Designing a minibinder against a Flavobacterium DUF4920 protein

The target is a DUF4920 domain-containing protein from Flavobacterium, and the sequence used may represent just one domain of it.

Target sequence: MILFLSFNTNAQVSSKKKSIDIKDYVLFGEKFSSTKVYSNKQMLKKYESLKKGDTIKAQFRSDIKEVCKKKGCWMSMDLADSKESFVRFKDYGFFVPLNADKQNAIVNGIAYIDVVSVDELRHYAKDGGKSQEEINEITKPKITYAFQATGVLIKK

The binder is a helical miniprotein of 64 residues.

Starting sequence: QKTEEEKLKAILESMVRWLQWMLESGKFSLKELLKLKKEIEKVAKIYQKKTGEKLGFVKEALKF

The target's site combines strand residues (Tyr25 to Phe28, Gln103, Ile154 and Lys155) with loop residues (Gly93 to Phe95, Pro97 to Ala100, and Lys156). All structures and outcomes here are model predictions, and none comes from experiment.

At the start, the binder's first helix lays Ile11, Ser14, Met15, Trp18, Trp21 and Met22 against this surface, while its second helix contributes Glu39 and Val43. Each variant is made from and compared with the parent, meaning the best design so far.

Variant 1. With phenylalanine in place of both Trp18 and Glu39, the design ranks far lower and is set aside. In the parent, Trp18 lies against the target's Val26, Phe28, Pro97, Gln103 and Ile154 to Lys156, and hydrogen-bonds to Asn99. Glu39 bonds to the backbone of target Leu98. Phenylalanine can supply neither hydrogen bond, and the model finds no reliable docking, though either replacement could be responsible.

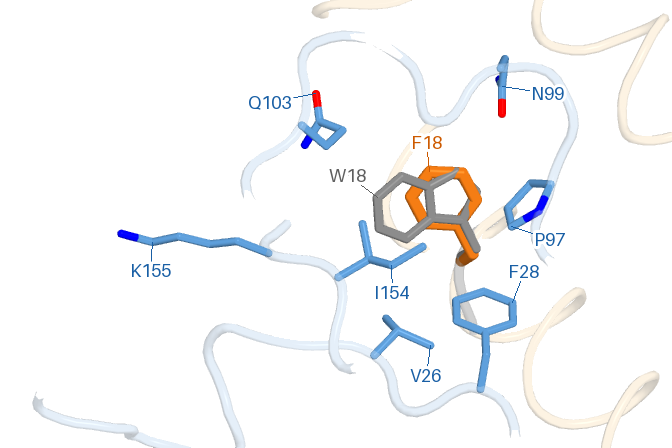
Phenylalanine in place of Trp18, overlaid on the parent's pose near target Val26, Phe28, Pro97 and Asn99, with the old side chain gray, the new one orange and target residues blue. Dashes in these pictures mark polar contacts in a single prediction; the text goes by what most predictions agree on, which may be fewer bonds.

Variant 2. Glutamate in place of both Arg17 and Leu36 improves the modelled interface. On the first helix, Arg17 only grazed target Val26, whereas Glu17 rests against it and forms a salt bridge with Lys156. Position 36, on the second helix, remains marginal, and Trp18 gives up its contacts with target Lys155 and Lys156. The new charge pair is the likeliest source of the gain, although it is not tested alone. This variant becomes the parent.

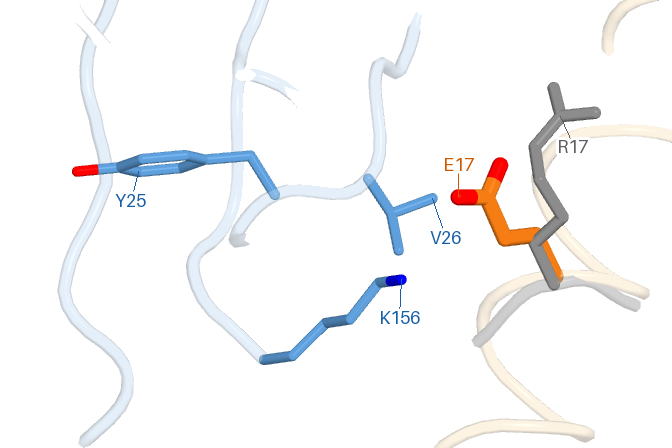
Glutamate in place of Arg17, with target Tyr25, Val26 and Lys156.

Variant 3. Asparagine in place of Ser14, together with alanine in place of Trp18, is greatly inferior by the score. Ser14 had hydrogen-bonded to the backbone of target Leu27 and nestled against target Phe28. Alanine removes the whole indole ring from the middle of the interface. With both positions disturbed, no dependable binding arrangement emerges.

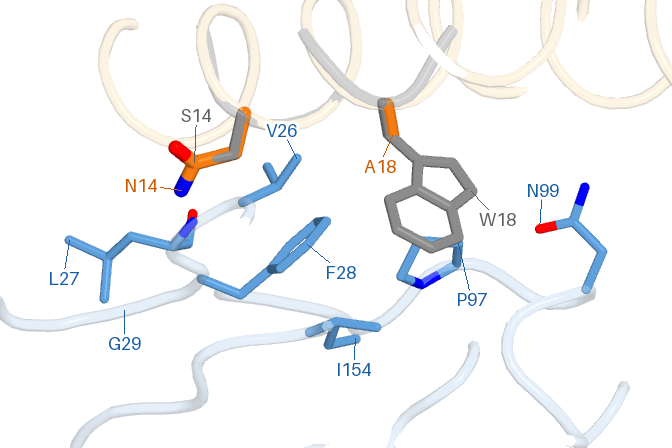
Alanine in place of Trp18 and asparagine in place of Ser14, overlaid on the parent's pose near target Leu27, Phe28, Pro97 and Asn99.

Variant 4. The design with valine in place of Ile11 and lysine in place of Glu17 ranks lower. The binder shifts, so that position 11 leaves target Phe94 for Phe95 and Leu98. Lys17 reaches the backbone of target Leu27 but cannot pair with Lys156. New contacts form along the first helix, yet they apparently fail to repay the loss of the salt bridge and of the hydrogen bonds from Ser14 and Trp18.

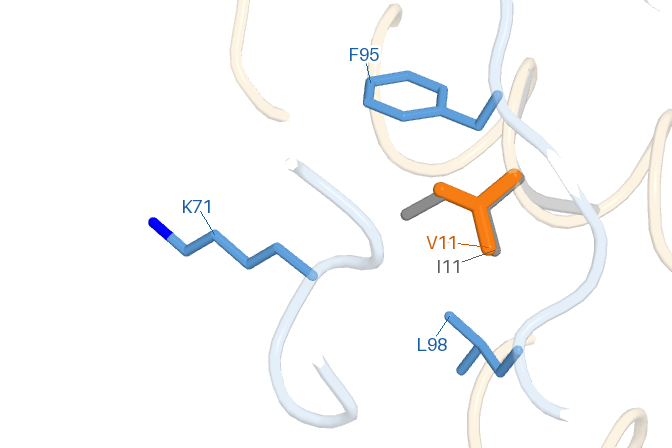
Valine in place of Ile11, with the parent overlaid on the new pose near target Lys71, Phe95 and Leu98.

Variant 5. Given leucine in place of the binder's Phe28 and lysine in place of Glu39, the modelled interface deteriorates sharply, and the binder has no convincing placement. Its Phe28, in a loop, had only brushed target Asn99, while Glu39 lay against Leu98. Reversing the charge beside the target may be harmful, but this pair cannot establish that.

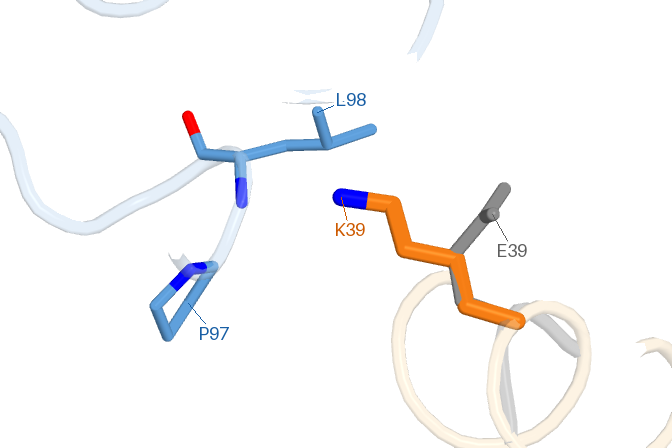
Lysine in place of Glu39, overlaid on the parent's pose beside target Pro97 and Leu98.

Variant 6. Glutamate in place of Lys7 is inferior by the score. The lysine, early in the first helix, leans on target Tyr92, whereas glutamate scarcely reaches Gly93. This edge of the site may prefer a long, positively charged side chain.

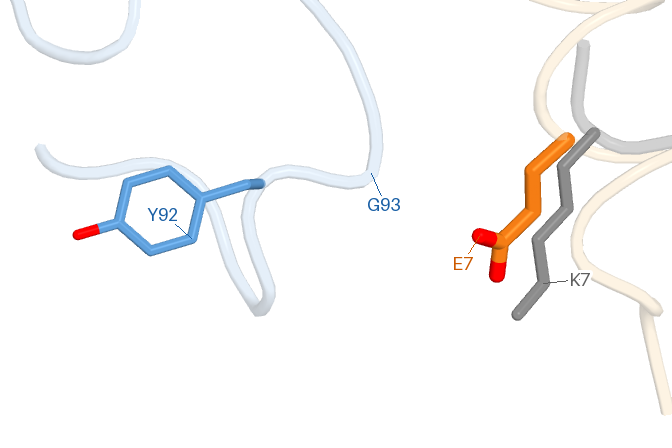
Glutamate in place of Lys7, with target Tyr92 and Gly93.

Variant 7. Leucine in place of the binder's Phe28, now alone, ranks much lower. Both side chains make only glancing contact with target Asn99, so the interface does not explain the result. The ring may instead support the binder's own fold. This replacement could account for much of the decline in variant 5.

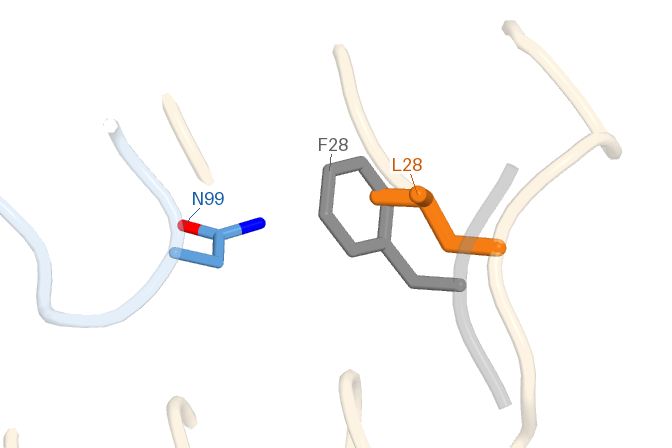
Leucine in place of the binder's Phe28, near target Asn99.

Variant 8. Tyrosine in place of Ile11 and asparagine in place of Ser14 cause the modelled interface to deteriorate markedly. Tyr11 exchanges target Phe94 for Phe28 and Phe95. Asn14 keeps the bond to the Leu27 backbone and also touches Val26, while the binder's Met15 and Lys35 gain contacts. The added contact evidently does not make a better fit, perhaps because the larger side chains crowd the helix against the target.

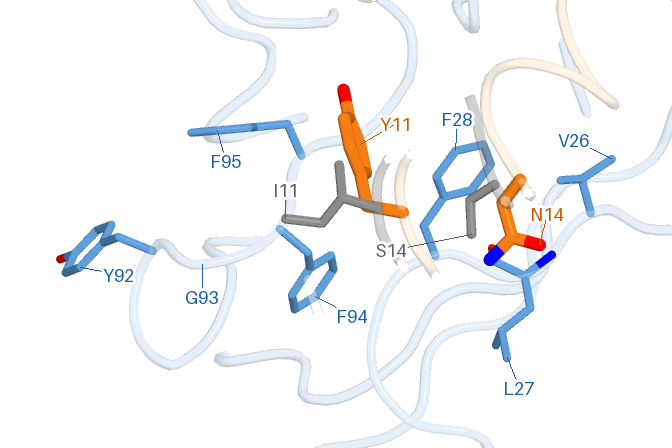
Asparagine in place of Ser14 and tyrosine in place of Ile11, with target Val26 to Phe28 and Tyr92 to Phe95.

Variant 9. With threonine in place of Trp21, the design is far inferior by the score. Both residues touch target Lys156, so no partner is lost. A broad indole probably covers the lysine's hydrocarbon chain better, and the β-branched threonine is also less suited to a helix.

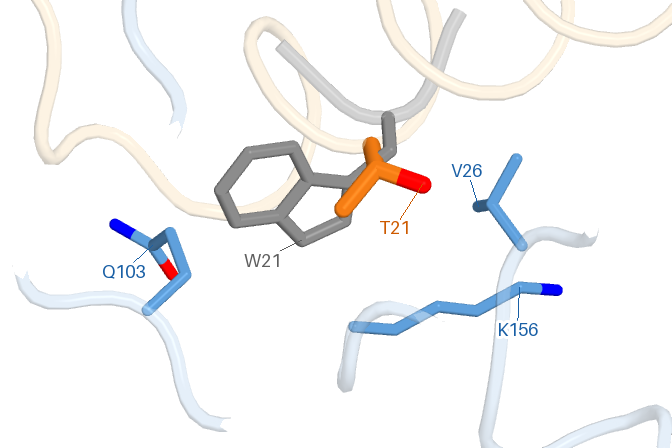
Threonine in place of Trp21, with target Val26, Gln103 and Lys156.

Variant 10. Asparagine in place of Ser14, by itself, ranks far lower. The model can no longer settle on a docked position. Serine's small hydroxyl seems well matched to the close approach to the backbone of target Leu27. Asparagine can make that bond, as variant 8 shows, but all three designs containing it fare poorly, which suggests that size matters here.

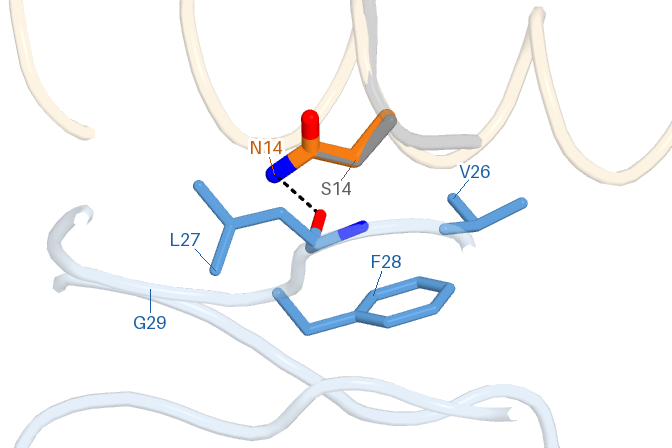
Asparagine in place of Ser14, with target Val26, Leu27, Phe28 and Gly29.

Variant 11. Methionine in place of Trp21 and tryptophan in place of Glu36 give a design that is inferior by a wide margin. Met21 still meets target Lys156, and Trp36 turns a faint contact with Pro97 into a firm one, so the contacts offer little explanation. As in variant 9, losing the ring at position 21 may be costly, though Trp36 could share the responsibility.

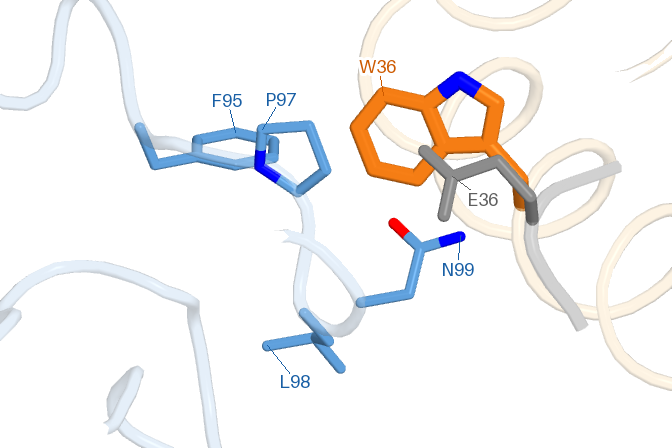
Tryptophan in place of Glu36, with target Phe95, Pro97, Leu98 and Asn99.

Variant 12. When glutamine stands in place of Glu17, the modelled interface deteriorates severely and the docking becomes uncertain. Glutamine is nearly the same size as glutamate but lacks the charge for a salt bridge with target Lys156. That pairing therefore appears valuable in this parent, even though earlier designs with arginine or lysine here dock without it.

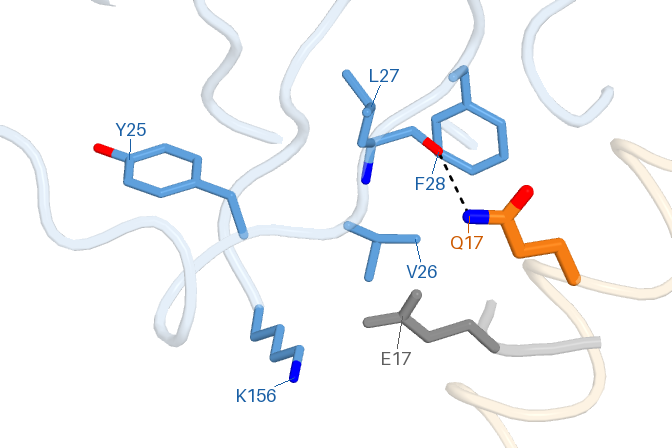
Glutamine in place of Glu17, with target Tyr25 to Phe28 and Lys156.

Variant 13. Arginine in place of Lys7 ranks higher and becomes the parent. It gives up the contact with target Tyr92 and only skims Gly93, much as glutamate did in variant 6. Since those similar contacts accompany opposite outcomes, packing does not explain the gain. A preference for positive charge fits all three residues tried, although no salt bridge is seen.

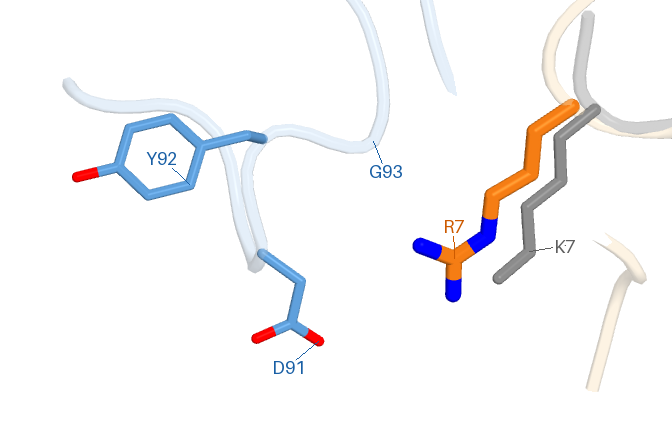
Arginine in place of Lys7, with target Asp91, Tyr92 and Gly93.

Variant 14. The combination of aspartate in place of Glu17 and lysine in place of Glu39 is much inferior by the score, and yields no trustworthy complex. Aspartate keeps the charge but may be too short both to cover target Val26 and to reach Lys156. Lys39 again alters the residue beside target Leu98, so the two effects cannot be separated.

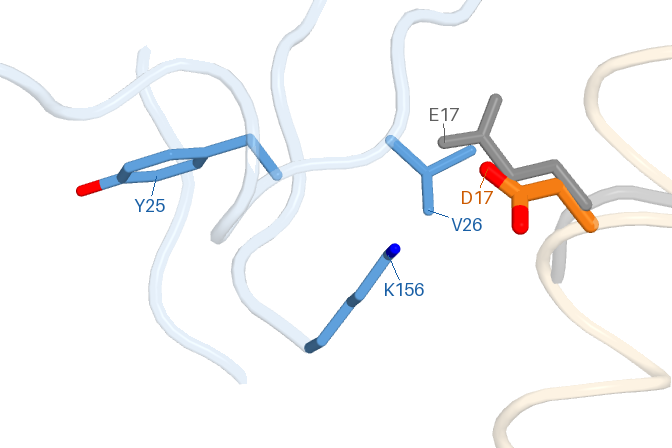
Aspartate in place of Glu17, with target Tyr25, Val26 and Lys156.

Variant 15. With glutamine in place of Met22 and aspartate in place of Glu39, the design ranks much lower. Gln22 gains a hydrogen bond to target Asn99, which methionine had touched only lightly, while the shorter Asp39 all but loses Leu98. The new bond, at a position that was nonpolar, may be too little to offset the lost packing.

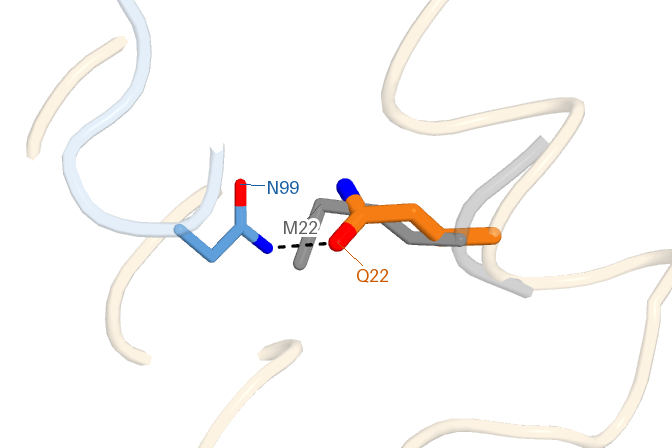
Glutamine in place of Met22, beside target Asn99.

Variant 16. Arginine in place of Glu17, with tyrosine in place of Trp18, makes the modelled interface deteriorate greatly. No credible pose remains. Arginine sets a positive charge near target Lys156, and tyrosine offers a smaller ring with its hydrogen-bond donor in a different position. The starting design docks with Arg17, which casts suspicion on Tyr18 without isolating it.

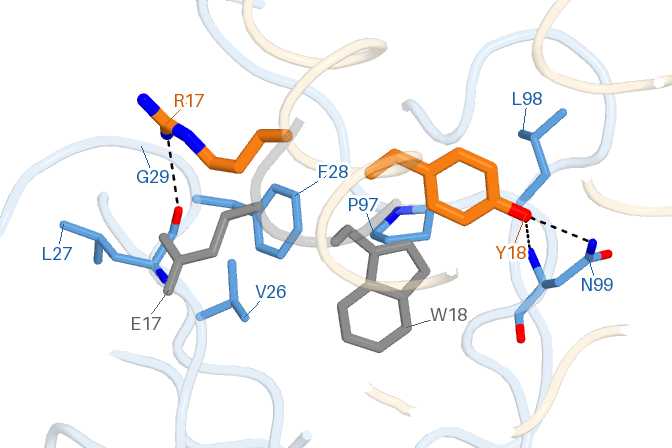
Tyrosine in place of Trp18 and arginine in place of Glu17, overlaid on the parent's pose near target Val26, Phe28, Pro97 and Asn99.

Variant 17. Methionine in place of Ile11, with leucine in place of Lys35, is superior by the score. Met11 retains isoleucine's contacts with target Phe94 and Phe95 and extends to target Phe28, as a long, flexible, nonpolar chain plausibly can among aromatic rings. On the second helix, Lys35 had grazed target Leu98, and Leu35 makes no lasting contact. Met11 offers the more visible explanation, but either may contribute, and both pass into the new parent.

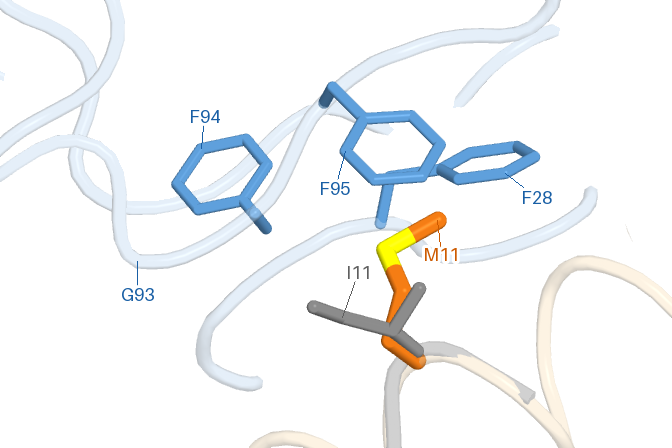
Methionine in place of Ile11, with target Phe28, Gly93, Phe94 and Phe95.

Variant 18. The design with threonine in place of Met11 and tyrosine in place of Glu17 ranks far lower. Of the target's three phenylalanines, the short, polar Thr11 reaches only Phe95, and the binder's Met15 loses its hold on that ring. Tyr17 stays against target Val26 but trades the salt bridge for a hydrogen bond to Lys156. Extra contacts from Trp18 and Glu36 apparently do not compensate.

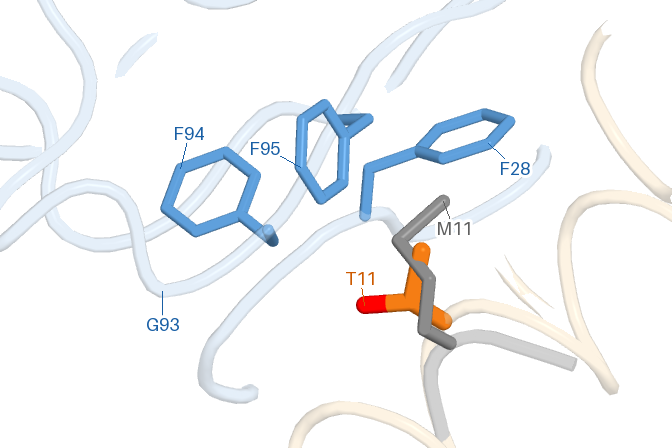
Threonine in place of Met11, with target Phe28, Gly93, Phe94 and Phe95.

The best design overall is variant 17, which ranks far higher than the start and has a confidently predicted interface. It carries arginine in place of Lys7, methionine in place of Ile11, glutamate in place of Arg17, leucine in place of Lys35 and glutamate in place of Leu36.

Final sequence: QKTEEERLKAMLESMVEWLQWMLESGKFSLKELLLEKKEIEKVAKIYQKKTGEKLGFVKEALKF

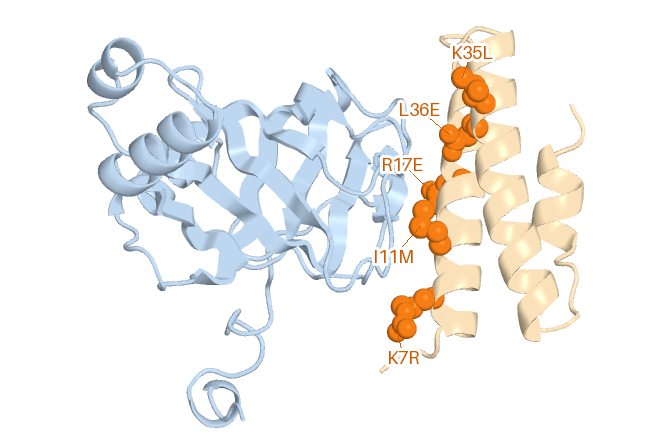
The final complex, with the target pale blue, the binder pale orange and the side chains that differ from the start as orange spheres.

Against this target, the predictions favor a helix that combines nonpolar packing with a few precisely placed polar groups. Binder Met11 spans the target's Phe28, Phe94 and Phe95, with Met15 and Val43 also covering Phe95. Trp18 fills the surface formed by target Val26, Phe28, Pro97, Gln103 and Ile154 and bonds to Asn99, beside which Met22 lies. Position 14 suits a small serine directed at the target's Leu27 backbone. Target Lys156 is best met by glutamate at position 17 and tryptophan at 21. At the margins, the predictions prefer arginine at position 7, near target Gly93, and retain Glu39 against Leu98.

The single replacements argue against asparagine at position 14, glutamine at 17, threonine at 21, a negative charge at 7, and leucine for the binder's Phe28, despite its slight contact with the target. Smaller residues at positions 11 and 18, and any change to Glu39, also appear unfavorable, although that evidence comes only from paired replacements.